# Designing a minibinder against a Psychrobacillus guanylyltransferase

A helical glutamate lies beside an exposed strand edge on the target, a probable molybdenum cofactor guanylyltransferase from Psychrobacillus. A 70-residue minibinder is modelled against this surface. All structures and binding effects described here are computed, not measured.

Target sequence: MKTVGILLAGGMSRRFGSPKAFATWNNQFFYNLSYAALDRVCDDVIIITREELLPLFPKNLSLLIDDHRFSGDGPLAGIFTGMNNIKADQFVVLPCDMPFITSDELKRLMLYRSTGDIKAVKQGEIFHPLVSIWSGSLKEKIYQSLMSKNFSVMQFMSTVSTKWILADQISDNPASVFQNINKPL

Starting binder: MDPVAAFAYAFLRYVREVLGYEVRSLLLQKRVSRDGRYVDVKLRAKAVDARGREHVVTIERTLPLPRRGQ

Co-folded model of the target and the binder:
């Protein structure tokens, strides 16, 4: 089974004044923390980013720039672009604004038994659709959604078999681990 | 500008302006040499021409990197 990590690193935040991927904690970039988590559990990791952010990434990474025509702000387009450029049986997706998710959470999510197309995390009433594992077989369905101008990840996930896994089933400290960082620390 | 980024931008300009294609995605893969003096860069663009035909355009290059402290 081939597993590829997709790190979504193209987002901009007005509250940061700069791209979220390059926010820091303990002198480490957010993207690098999320990359490290993926790298420990995946056979390969690809970073989905925007053309203007290319100079900011270090030299030993695989970068993928998605097609602006699919709305460069949409994570569903980024997931498709990754699947369309690298073949794998499954794709582990992470955003860069949840830097405290470690390989331990990802391993537990990967081992969680499911026959569905997607495994994703929810925390109480909060859904984390970008902390998820996608079957590689979904590529064409995602493409059709994008061609129909349906860019919502949550809407797409409602049209396929998605297993929502409670955060406390995969982490001993879910409140700390699954926080989104929406302002500088 | 980082020399890898400069190379990638020049490649995208070539695909867009010389070949006349619309770029759909760009895969950039890079590997820095053991001594840190060079980087091997592979670029693969998936692009579409004016008639809707898909193309894959690839280039590889070894680029020198500036020495730290110079």
């Amino acid at each position: 089974m081939k597993t590829v990590g997709i790190l979504l690193a193209g987002g901009m935040s007005r509250r940061f004044g700069s791209p979220k991927a390059f926010a820091t904690w303990n002198n480490q970039f957010f993207y690098n923390l999320s990359y490290a988590a993926l790298d420990r559990v995946c056979d390969d990791v690809i970073i989905i980013t925007r053309e203007e952010l290319l100079p900011l990434f270090p030299k030993n990474l695989s970068l993928l720039i998605d097609d602006h025509r699919f709305s460069g702000d949409g994570p569903l387009a980024g997931i498709f672009t990754g699947m369309n450029n690298i073949k794998a049986d499954q794709f582990v997706v992470l955003p860069c604004d949840m830097p405290f998710i470690t390989s331990d959470e990802l391993k537990r999510l990967m081992l969680y038994r499911s026959t569905g197309d997607i495994k994703a995390v929810k925390q109480g009433e909060i859904f984390h659709p970008l902390v998820s594992i996608w079957s590689g077989s979904l590529k064409e369905k995602i493409y059709q959604s994008l061609m129909s101008k349906n860019f919502s990840v949550m809407q797409f996930m409602s049209t396929v078999s998605t297993k929502w896994i409670l955060a406390d089933q995969i982490s001993d400290n879910p409140a700390s681990v699954f926080q989104n960082i929406n302002k500088p620390l | 500008m980082d020399p890898v980024a400069a190379f990638a931008y020049a490649f995208l300009r070539y695909v867009r302006e010389v070949l006349g294609y619309e770029v759909r995605s760009l895969l950039l893969q890079k590997r820095v040499s053991r001594d840190g003096r060079y980087v091997d860069v592979k670029l693969r663009a998936k692009a579409v021409d004016a008639r809707g035909r898909e193309h894959v355009v690839t280039i590889e290059r070894t680029l020198p990197l500036p020495r730290r402290g110079q």

The binder's first strand pairs, backbone to backbone, with target L63, I65 and D67, while its first helix rests against target E51, L54 and P55. Each trial makes replacements in the baseline, the best design so far, and is judged against it.

## The first strand and its neighbours

Trial 1 makes the replacement V23Y in the binder's first strand, where valine has no lasting contact with the target. Predicted affinity is about level, and the baseline stays. The tyrosine lies against target H68 and hydrogen bonds to it and to E51. Other contacts shift, with binder Q29 reaching target S62 and binder K30 leaving target P58 and K59, so gains and losses may cancel.

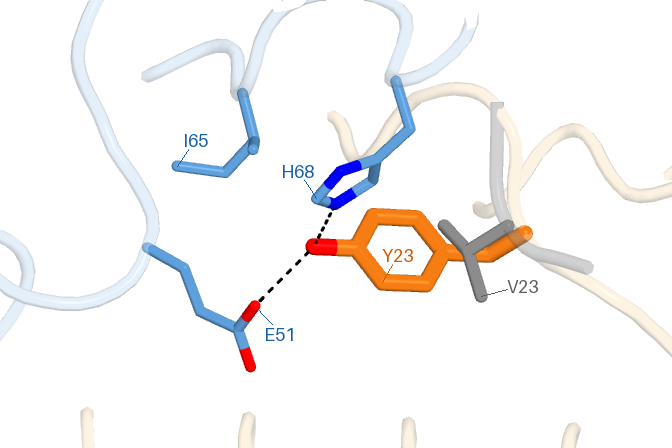
V23Y beside target E51, I65 and H68, with the old side chain gray, the new one orange and target residues blue. Here and below, any dashes link polar atoms that lie close in one sampled model; a bond that most other predictions lack is treated as absent in the text.

Trial 2 combines S25Y, Q29Y and K30E in the same strand. S25 hydrogen bonds to target N85, Q29 grazes target L61 and S62, and K30 bonds to the backbone of target P58 while leaning on K59. The computed binding outlook is strongly negative, and the set is dropped. The variant has no reliable placement. The bulky tyrosines may crowd the paired strands, but no single replacement can be blamed.

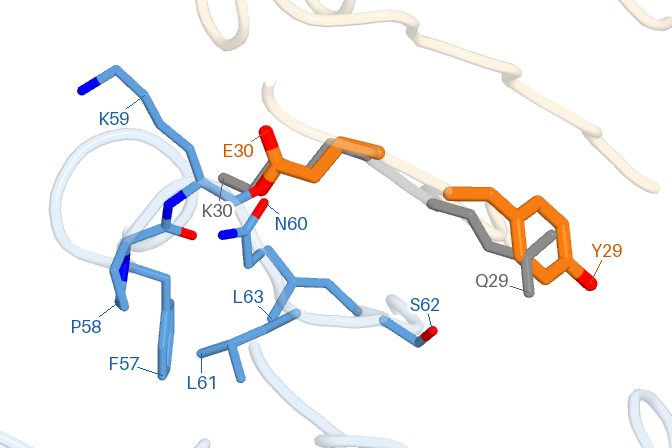
K30E and Q29Y overlaid on the baseline pose, beside target F57 through L63.

Trial 3 makes R16K, L27E and L65E. Binder R16 forms a salt bridge from the helix to target E51, L27 in the strand touches target I46 and L64, and L65 in a loop meets target K59. With these replacements, predicted affinity falls steeply, so none is kept. No dependable complex emerges. Placing a charge against nonpolar I46 and L64 is one plausible cause.

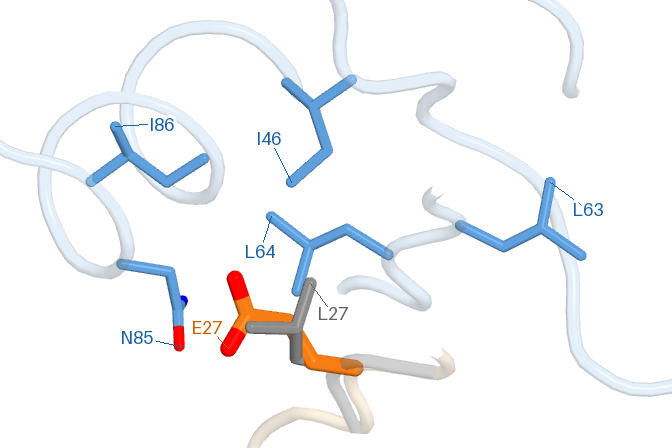
L27E overlaid on the baseline pose, near target I46, L64 and N85.

Trial 4 tests V32E, farther along the strand, where valine rests on target K59 and N60 and makes a backbone hydrogen bond to N60. Here the replacement keeps modelled binding roughly steady and is not adopted. The backbone bond survives, but the packing goes, as does that of binder L65 on target K59. That packing may matter little, or the new negative charge near K59 may compensate.

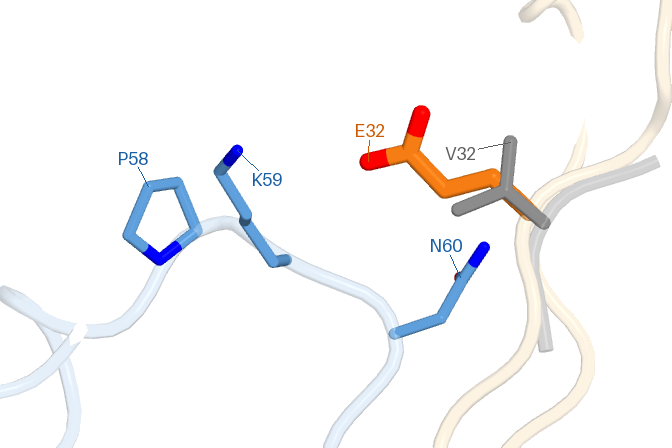
V32E beside target P58, K59 and N60.

## The target's helix and flanking loops

Trial 5 combines D2W, L28V and K30T. Binder D2, in the N-terminal loop, only brushes target K59. L28 pairs with the backbone of target L63, and K30 contacts target P58 and K59. The variant is predicted to bind more tightly than the baseline and takes its place.

W2 now lies on target P55, and V28 keeps its backbone bond while adding contact with target L54. T30 hydrogen bonds to the backbone of target N60 and pairs with L61. Binder Q29 gains a bond to target S62, although binder Y9 loses its packing on target E51. Valine and threonine are beta-branched and favor strands, which may explain the longer pairing, but this trial cannot divide the credit.

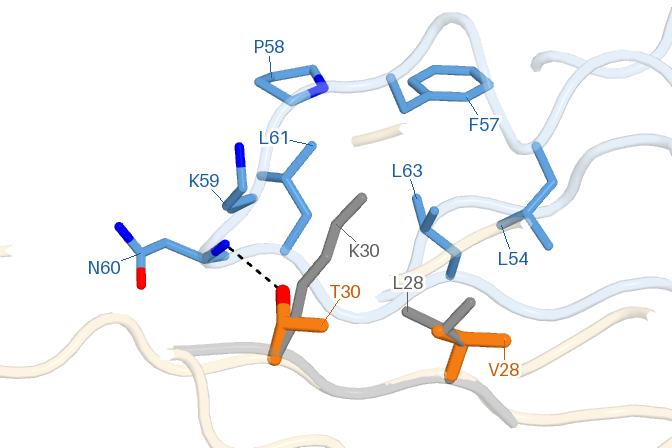
K30T and L28V near target L54, N60, L61 and L63.

Trial 6 makes V23D, at a valine that still has no stable target contact. The model expects binding to fall, and valine stays. The aspartate hydrogen bonds to target H68, binder Y9 regains its packing on target E51, and binder T30 adds a bond to the backbone of target L61. These gains do not explain the decline.

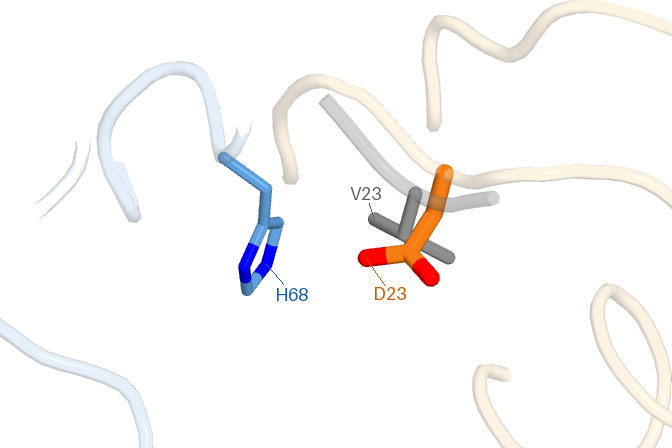
V23D beside target H68.

## The binder's helix and central strand pairing

Trial 7 joins R16H, R24E and L27D. R16 forms the salt bridge to target E51, and L27 touches target I46 and L64. R24 pairs with target D67 and lies against the like-charged R69. Predicted affinity is sharply down, and the baseline stands. The binder cannot be placed with confidence. Any relief of repulsion at R69 may be outweighed by disturbing the salt bridge or charging a nonpolar contact.

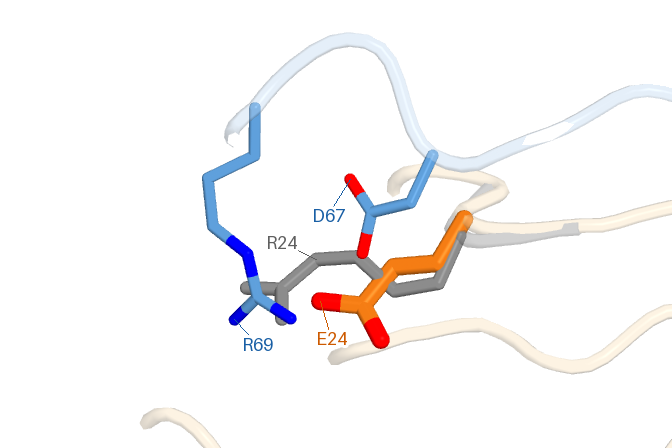
R24E overlaid on the baseline pose, beside target D67 and R69.

Trial 8 makes A5S, L12V and V28A. In the binder's helix, A5 touches target P55 and L12 touches target E51, while V28 meets target L54 and pairs with L63. The modelled outlook for binding is much poorer, and the set is discarded. No trustworthy arrangement is found. Shrinking two nonpolar side chains and making another polar probably weakens packing around the target's helix.

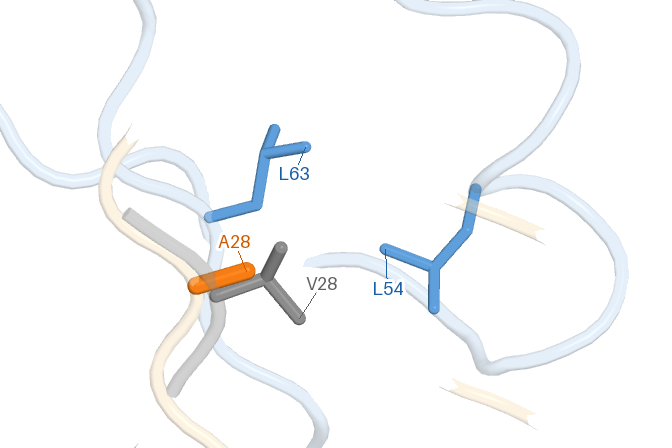
V28A beside target L54 and L63.

Trial 9 tests L26N alone. This binder leucine both pairs with the backbone of target I65 and packs against that residue. With L26N, computed affinity drops greatly, so leucine remains. The variant has no well-defined binding position. Asparagine could offer the same backbone bond, which suggests that leucine's nonpolar side chain or its greater strand preference is what matters.

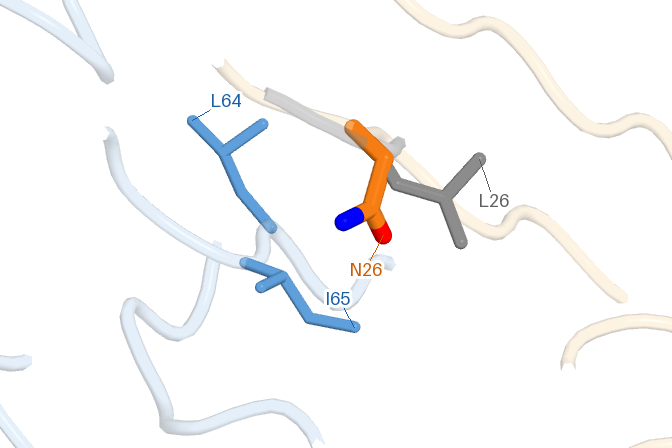
L26N overlaid on the baseline pose, beside target L64 and I65.

## The rim of the interface

Trial 10 makes W2D, exchanging the tryptophan on target P55 for the original aspartate. Here the replacement raises predicted binding and enters the baseline. D2 now forms a salt bridge with target K59, binder V4 also meets K59, and binder Y9 again lies against target E51. Charge pairing seems to serve better here than aromatic packing. This design differs from the start only by L28V and K30T, so that pair accounts for the improvement so far.

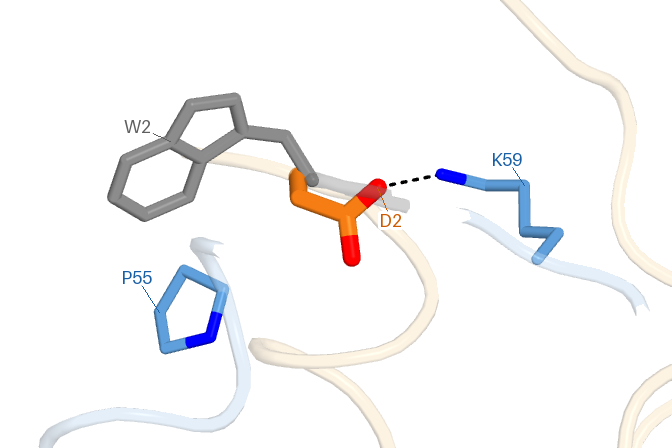
W2D beside target P55 and K59.

Trial 11 applies V23D to this baseline, where the valine again lacks a regular partner on the target. The resulting complex is predicted to be tighter and becomes the baseline. D23 hydrogen bonds to target H68, just as in trial 6, so that bond cannot explain the opposite outcomes. The backgrounds differ only at binder position 2, suggesting dependence on context or variability in the prediction.

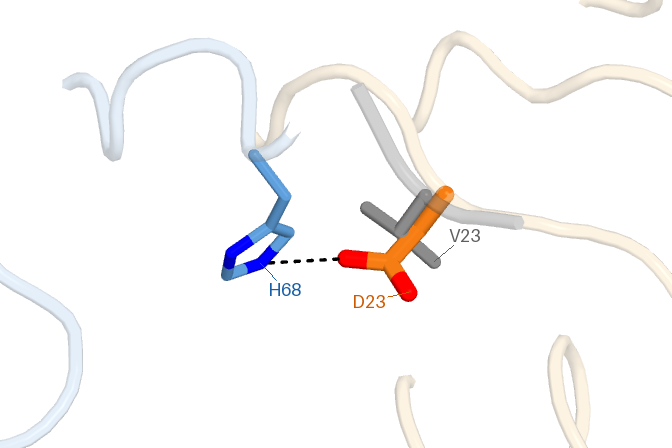
V23D with target H68.

## Side chains along the paired strand

Trial 12 makes L26Q, replacing the leucine that lies against target I65. For this replacement, the model expects binding to fall heavily, and it is rejected. No credible docked structure results. Glutamine is longer than asparagine but also polar, so both results point toward a need for nonpolar packing here.

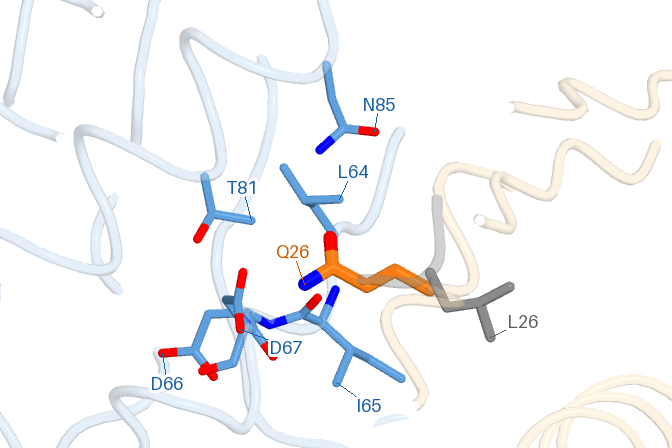
L26Q overlaid on the baseline pose, near target I65, D67, T81 and N85.

Trial 13 combines L27F, V28P and V39L. L27 rests on target L64, V28 contacts target L54 and L63, and V39 in the second strand skims target K59. Predicted affinity is far down, leaving the baseline unchanged. The binder's placement is uncertain. Proline lacks a backbone amide hydrogen and could break the strand pairing, although the other replacements may contribute.

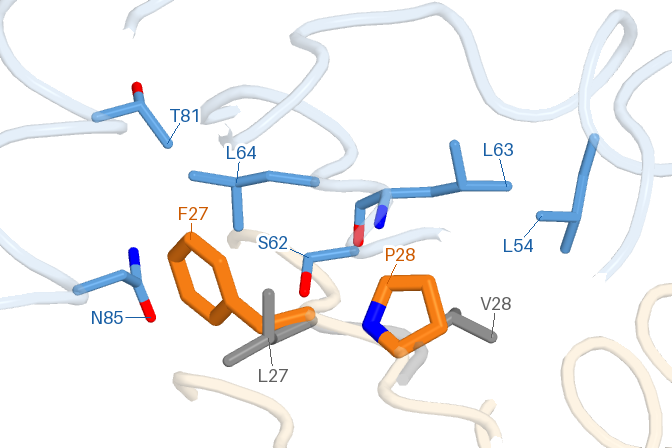
V28P and L27F overlaid on the baseline pose, near target L54, L63 and L64.

Trial 14 tests D23E, lengthening the side chain that hydrogen bonds to target H68. The predicted binding outlook is negative, and aspartate is retained. Glutamate keeps the charge but makes only glancing contact with H68. In this background, reach and geometry appear to matter more than charge alone.

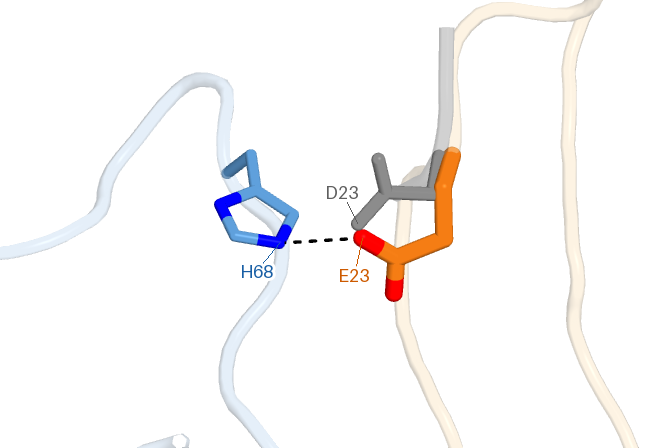
D23E beside target H68.

Trial 15 makes A5L, L26F and L27E. A5 sits against target L54 and P55, L26 pairs with and rests on target I65, and L27 touches target L64. With these replacements, expected affinity falls far below the baseline, and none is kept. The modelling settles on no convincing complex. Crowding at positions 5 and 26 and charge at 27 are all possible causes.

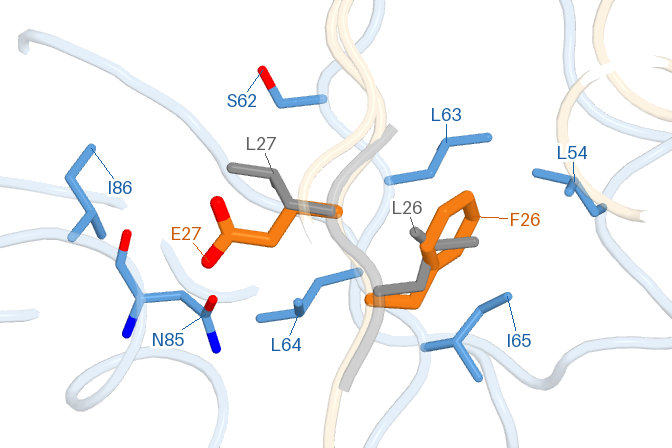
L26F and L27E overlaid on the baseline pose, near target L63, L64 and I65.

## The whole interface

The best design comes from trial 11. It carries V23D, L28V and K30T and is predicted to bind far better than the start, with a confidently modelled interface.

Final binder: MDPVAAFAYAFLRYVREVLGYEDRSLLVQTRVSRDGRYVDVKLRAKAVDARGREHVVTIERTLPLPRRGQ

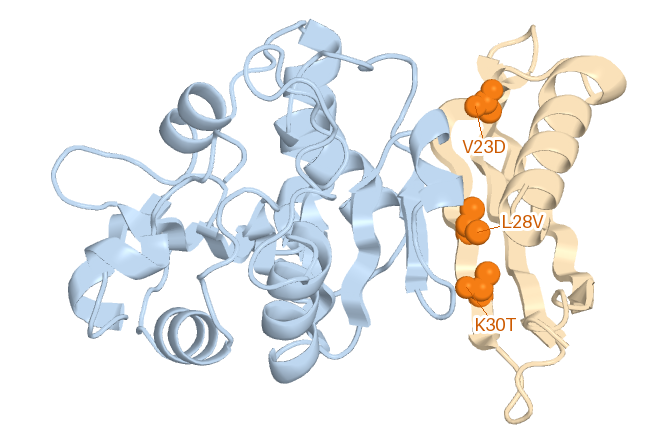
The final complex, with the target pale blue, the binder pale orange and side chains that differ from the start as orange spheres.

The predictions favor a binder strand whose positions 24, 26, 28 and 30 pair with target D67, I65, L63 and L61. Leucine at 26 has the clearest individual support, and beta-branched V28 and T30 are favored as a pair. The binder's helix offers small A5 to target L54 and P55, and Y9, L12 and positively charged R16 to target E51, while binder L27 covers target L64. None of these is tested alone. At the rim, aspartate at 2 suits target K59, and aspartate at 23 suits target H68, though only in the later background.

The predictions argue most directly against polar amides at 26 and against lengthening D23 to glutamate. Less certainly, because the evidence comes from combined replacements, they disfavor acidic residues at 27, proline within the paired strand and reduced packing against the target's helix.